User: How can a nanobody grip a site where hydrophobic side chains lie among charged loops and exposed backbone, whose polar groups need new partners once water is displaced? The target is an ABC transporter ATPase from Reichenbachiella, possibly a single domain of it.

Target: MIVPFDQMPESARVWIYQANKSFEPQDLRLIQEEATQFLTGWAAHGAPLKSAFKVLHDKFLILSVDESLNQASGCSIDASVGLVRNLAQKLNVDFFDRTQVCFILQDEIFESPISELKTHIENGKIKKDTLTFNHLVPTIQELNASWIVPAQDSWIKRYF

Starting nanobody: QVQLQESGGGLVQPGGSLRLSCAASGFTVRSYLMYWVRQAPGEGREWVSVIRARSDPTYYADSVKGRFTIARDNVKNTLYLLMDSLKSDDTAVYYCAALNVLADRASDLVHWGQGTQVTVSS

Expert: It has to match shape and polarity together. The structures and shifts in binding described here are all computed, with no measurement behind them. Numbering is sequential along each chain, with no antibody scheme. Mutations are always in the binder, and each variant is built on and compared with the running best.

User: What does D104E in CDR3 do?

Expert: The modelled interface improves, making this the running best. Both residues form backbone hydrogen bonds with target H57 and D58. Aspartate makes a salt bridge with target K54, while the longer glutamate packs against it. Binder L33 also gains contact with target L131, so the benefit may extend beyond the mutated site.

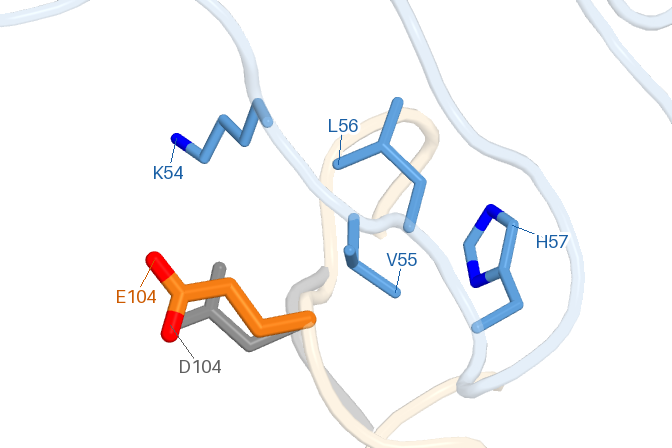
D104E beside target K54, V55, L56 and H57, with the old side chain gray, the new one orange and target residues blue. The close-ups each come from a single predicted structure, whose polar contacts are dashed; the discussion ignores those that don't recur across predictions.

User: And R54N+D108K+L109R?

Expert: Computed binding goes up sharply, and all three mutations are carried forward. R109 keeps leucine's contacts with target H57 and I104, reaches I109, and hydrogen-bonds to H57 and the D107 backbone. In CDR2, N54 gives up a salt bridge with target E10, while binder position 108 has no stable contact before or after. R109 is a plausible contributor, but its effect is not isolated.

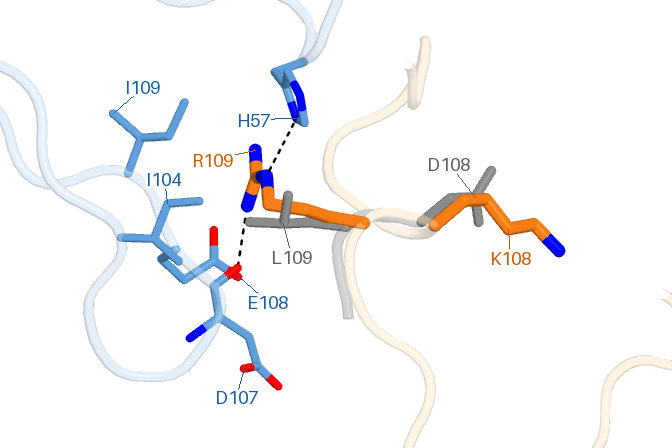
L109R and D108K with target H57, I104, D107, E108 and I109.

User: What about L99V+R105K+A106L, all in CDR3?

Expert: The modelled interface deteriorates severely, leaving no reliable placement of the binder. In the running best, L99 rests on target I148, R105 grazes target L28 and D58, and the A106 backbone bonds to that same D58. Without a trustworthy structure, the cause stays open.

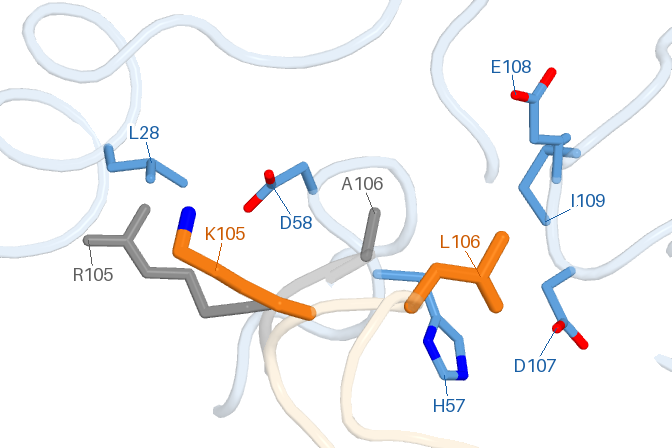
A106L and R105K with target L28, H57, D58 and D107.

User: How does R52Y in CDR2 fare?

Expert: Computed binding goes down. Tyrosine still lies against target V149 and adds P150, but arginine's salt bridge with target D153 disappears. The extra packing apparently cannot replace the charge pair.

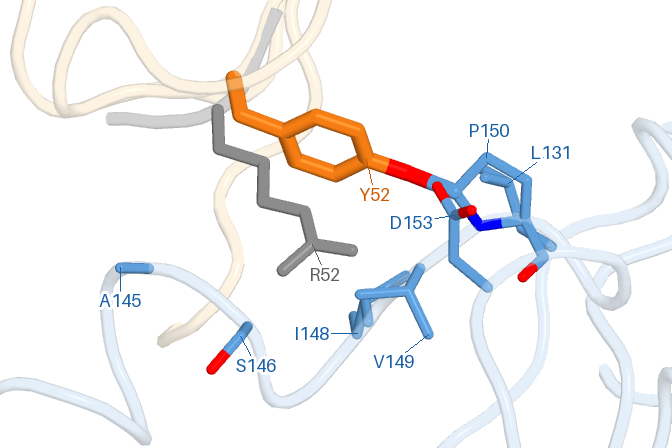
R52Y near target V149, P150 and D153.

User: What if R109E reverses the charge in CDR3?

Expert: Computed binding is about level, and the running best keeps R109. Glutamate preserves the hydrogen bond to target H57, trading packing on I104 and I109 for D107 and E108. Positive charge therefore seems dispensable here.

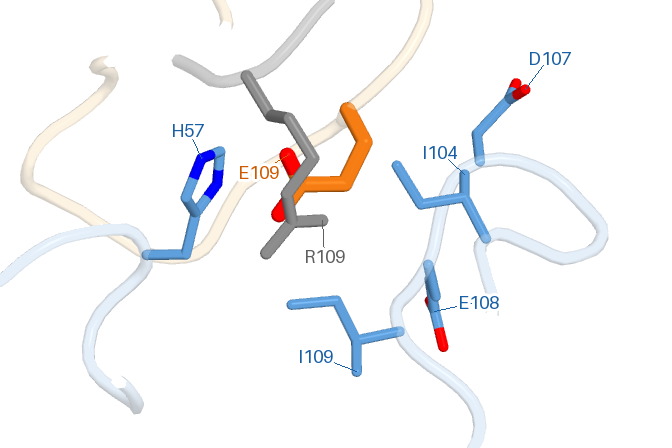
R109E among target H57, I104, D107, E108 and I109.

User: And R52F?

Expert: The modelled interface deteriorates. Like tyrosine, phenylalanine covers target V149 and P150 but forms no salt bridge with D153. The shared result suggests that this position benefits from arginine's charged tip.

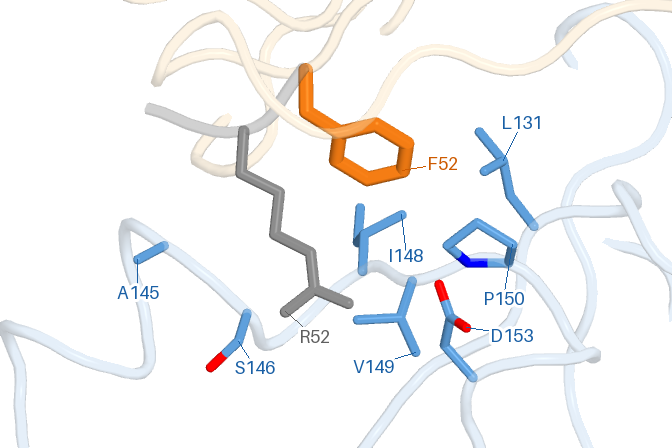
R52F near target V149, P150 and D153.

User: What happens with R52I+N54F+E104V?

Expert: Computed binding drops steeply, and no dependable pose emerges. These hydrophobic replacements remove the charges that pair binder R52 with target D153 and binder E104 with target K54. That may explain the loss, though N54F could contribute too.

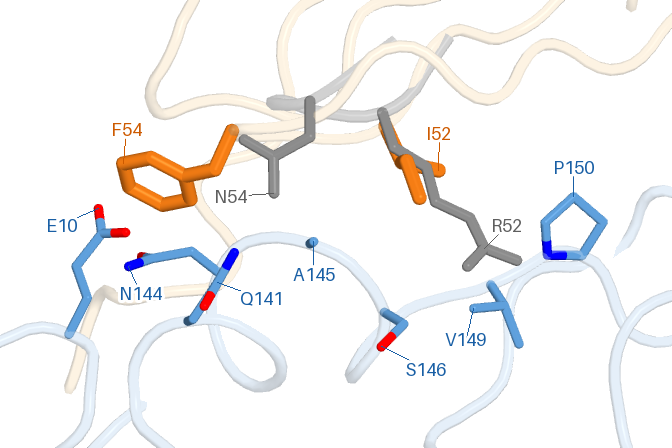
R52I and N54F, laid onto the earlier design's pose, with target Q141, N144, A145 and V149.

User: What does R105K do alone?

Expert: The modelled interface is essentially unchanged, so R105 stays. Either side chain only brushes target D58, although binder A106 loses its backbone bond there. This suggests that the earlier L99V+R105K+A106L result stems from the other mutations or from the combination.

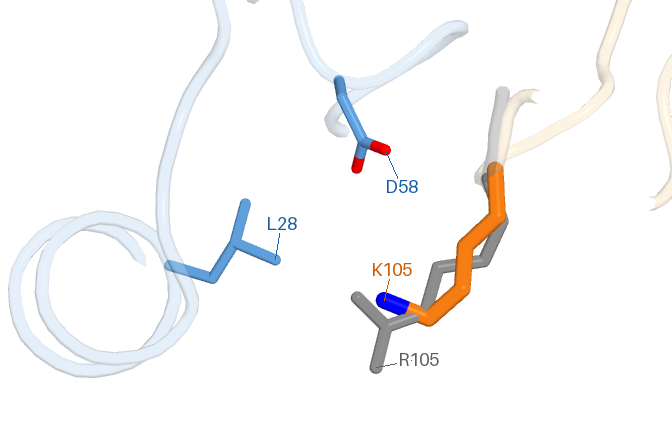
R105K with target L28 and D58.

User: How about A53D in CDR2?

Expert: Computed binding falls. Alanine lightly touches target N144, and aspartate finds no lasting partner. So small a contact change does not explain the result.

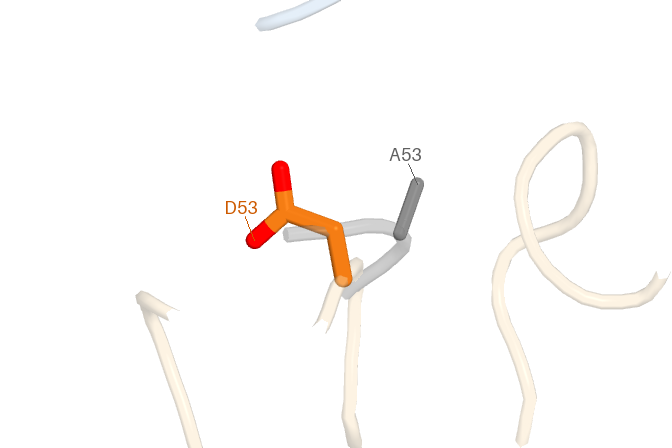
A53D, with the old binder laid onto the new pose and no target residue close enough to draw.

User: And A103F in CDR3?

Expert: With this variant the modelled interface deteriorates. The ring packs against target H57, but neighbouring binder E104 loses its backbone bonds to target H57 and D58. The added bulk probably disturbs the pairing of the two loops.

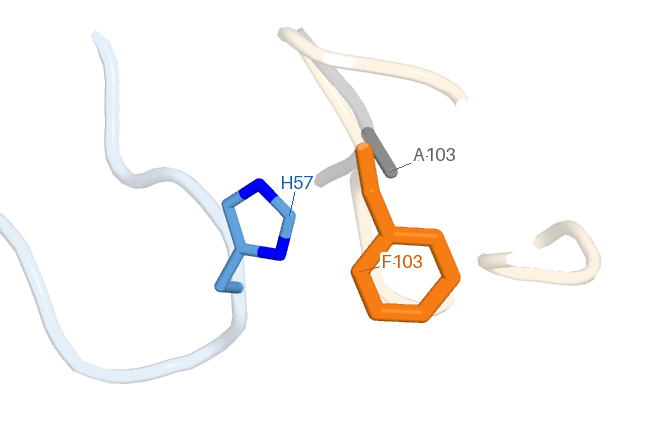
A103F beside target H57.

User: What comes of V50F+L102Y+V110Y?

Expert: Computed binding goes down, although each ring adds contact. F50 presses on target P150, Y102 extends to target F5, K54 and N144, and Y110 reaches target I104. Meanwhile, binder A106 and W112 lose their hydrogen bonds to target D58 and D107, respectively. Those losses may outweigh the packing, but no single mutation can be blamed.

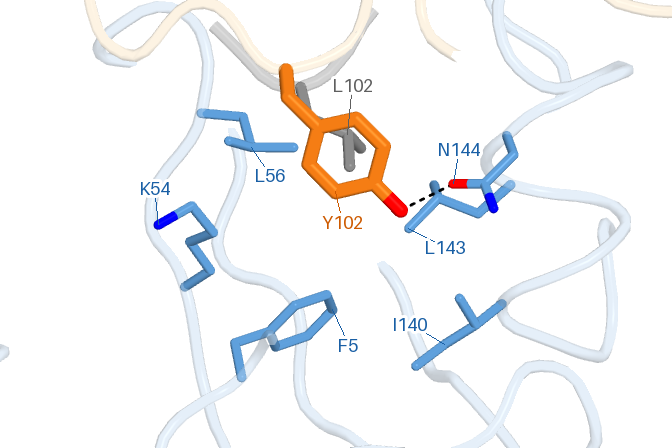
L102Y with target F5, K54, L56, L143 and N144.

User: What about P57K in CDR2?

Expert: The modelled interface improves greatly, and this becomes the running best. Neither proline nor lysine holds a steady contact with the target. Nearby, however, binder R52 gains a hydrogen bond to target S146, and binder N54 gains one to the backbone of target N144. Proline restricts backbone geometry, so replacing it may let CDR2 settle more favorably.

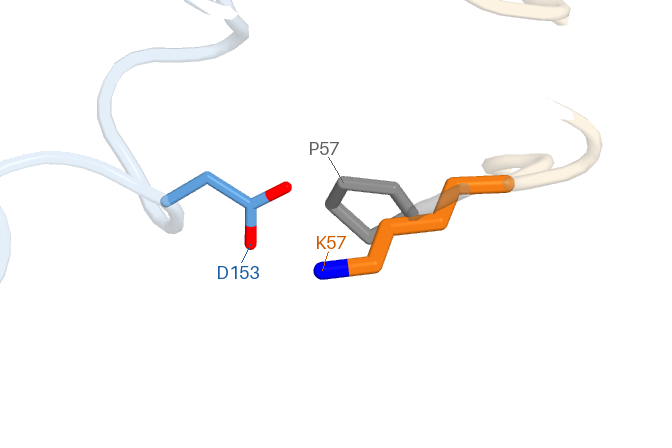
P57K with target D153.

User: How does V101F in CDR3 compare?

Expert: Computed binding declines. Phenylalanine retains valine's backbone bond to target H57 and its packing on W147 and I148, while spreading onto N144 and A145. Binder R52 loses its bond to the target A145 backbone, and binder N54 its packing on target N144, suggesting that the ring crowds CDR2.

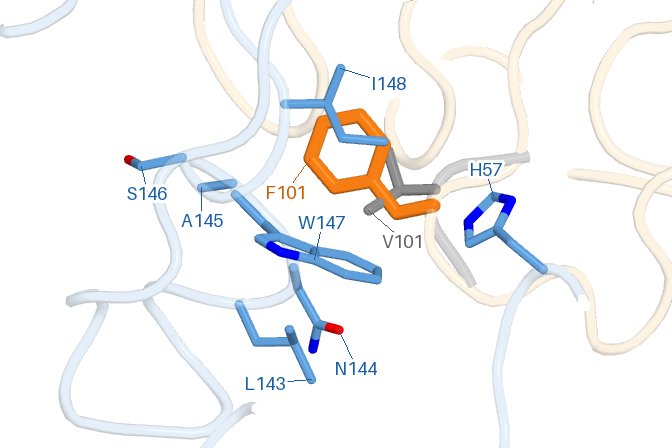
V101F with target H57, N144, A145, W147 and I148.

User: And R52A+E104H+R105H?

Expert: The modelled interface deteriorates greatly. A52 touches target A145 but lacks arginine's hydrogen bonds and its salt bridge with target D153. H104 keeps the backbone pairing and contacts target V55, yet loses the bridge to target K54. H105 gains a hydrogen bond to target D58. The lost charge pairs are a likely cause, though their separate costs are unknown.

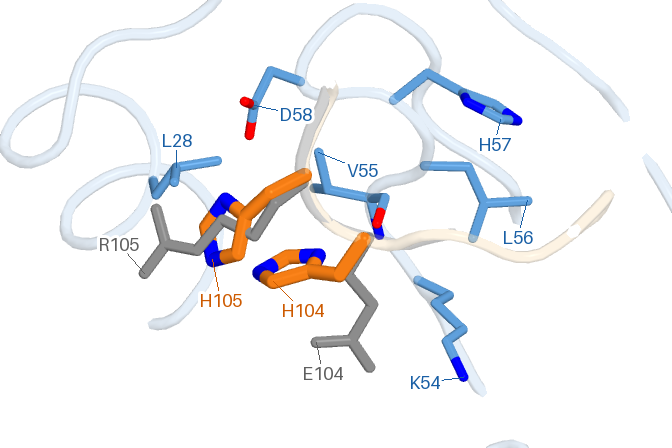
E104H and R105H with target K54, V55, H57 and D58.

User: What does V101Q do?

Expert: It lowers computed binding. Glutamine adds hydrogen bonds to the target backbone at N144 and I148 but no longer packs on W147. Taken with V101F, this suggests that a compact hydrophobic side chain fits the spot better.

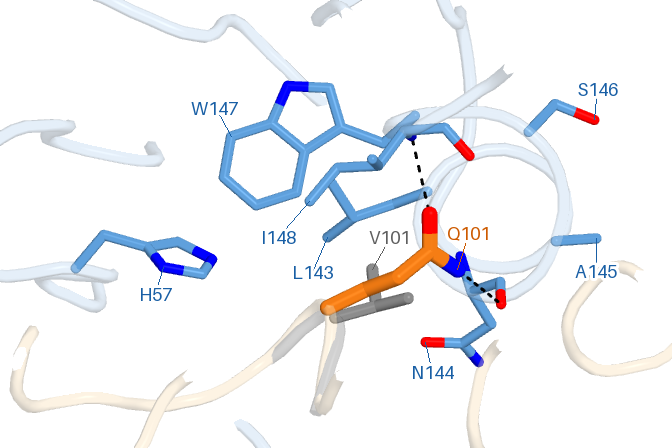
V101Q with target H57, N144, W147 and I148.

User: How about L33F+A53Y+A106Y?

Expert: Computed binding goes far down, and the binder cannot be placed with confidence. Before mutation, L33 in CDR1 sits against target L131, A53 skims target N144 and A145, and the A106 backbone bonds to target D58. The rings may be too bulky, but there are no reliable new contacts to confirm this.

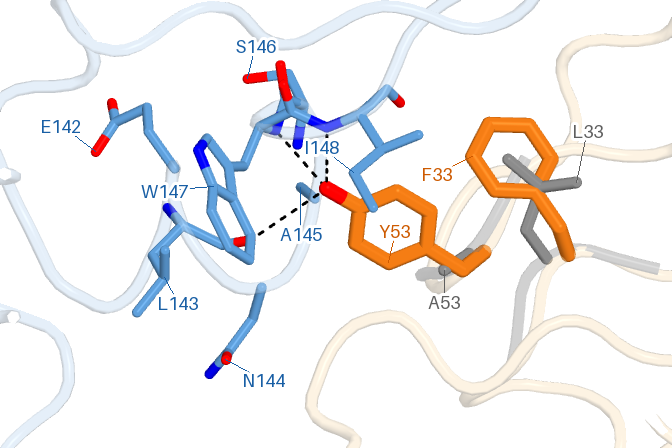
A53Y and L33F with target N144, A145, W147 and I148.

User: And N54W+A103M+R105E?

Expert: The modelled interface deteriorates drastically, with no credible bound arrangement. The variant replaces N54, which bonds to the target N144 backbone, enlarges A103 beside target H57, and puts an acid near target D58. Crowding and repulsion are both possible, and these mutations cannot be disentangled.

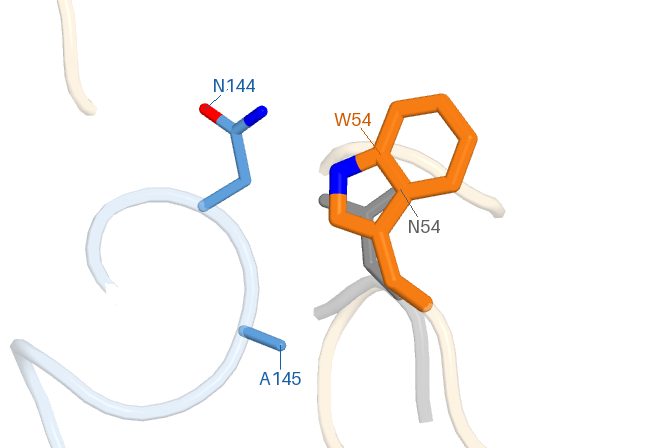
N54W, laid onto the earlier design's pose, with target N144 and A145.

User: Which variant ranks highest overall?

Expert: The one carrying R54N+P57K+D104E+D108K+L109R. Its computed binding is far above the start's, and its interface is predicted with confidence.

Final nanobody: QVQLQESGGGLVQPGGSLRLSCAASGFTVRSYLMYWVRQAPGEGREWVSVIRANSDKTYYADSVKGRFTIARDNVKNTLYLLMDSLKSDDTAVYYCAALNVLAERASKRVHWGQGTQVTVSS

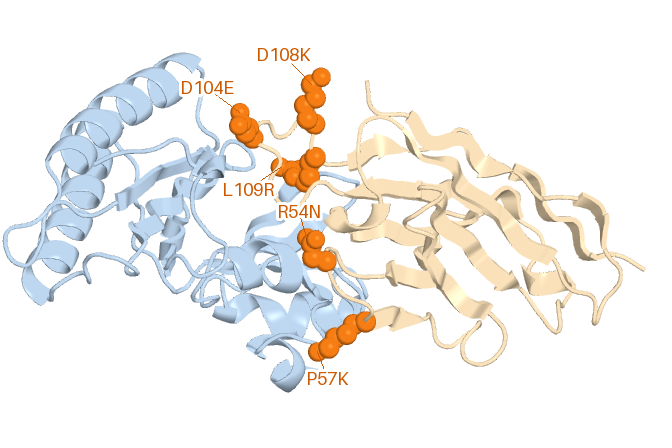
The whole final complex, with the target pale blue, the binder pale orange and side chains that differ from the start as orange spheres.

User: What does this target want from a binder?

Expert: The predictions favor a CDR3 whose backbone, at positions 101, 103, 104 and 106, hydrogen-bonds to target H57 and D58. Along that stretch they prefer compact V101 against target W147 and I148, a small A103, and E104 reaching target K54. Binder L102 covers target L56 and L143, while binder L33 and L99 meet target L131 and I148. Position 109 accepts arginine or glutamate, both bonding to target H57, and position 105 accepts arginine or lysine.

In CDR2, they favor R52 paired with target D153, alanine over aspartate at 53, and lysine over proline at 57. Binder N54 and Y59 add hydrogen bonds to target N144 and D153, and framework D62 and W112 engage target K128 and D107, though none of these is tested alone.

The changes to avoid, by these predictions, are aromatic rings at 52, 101 or 103, glutamine at 101, and removing the charges at 52 and 104 together. Extra packing tends to lower computed binding here when it costs existing hydrogen bonds or salt bridges.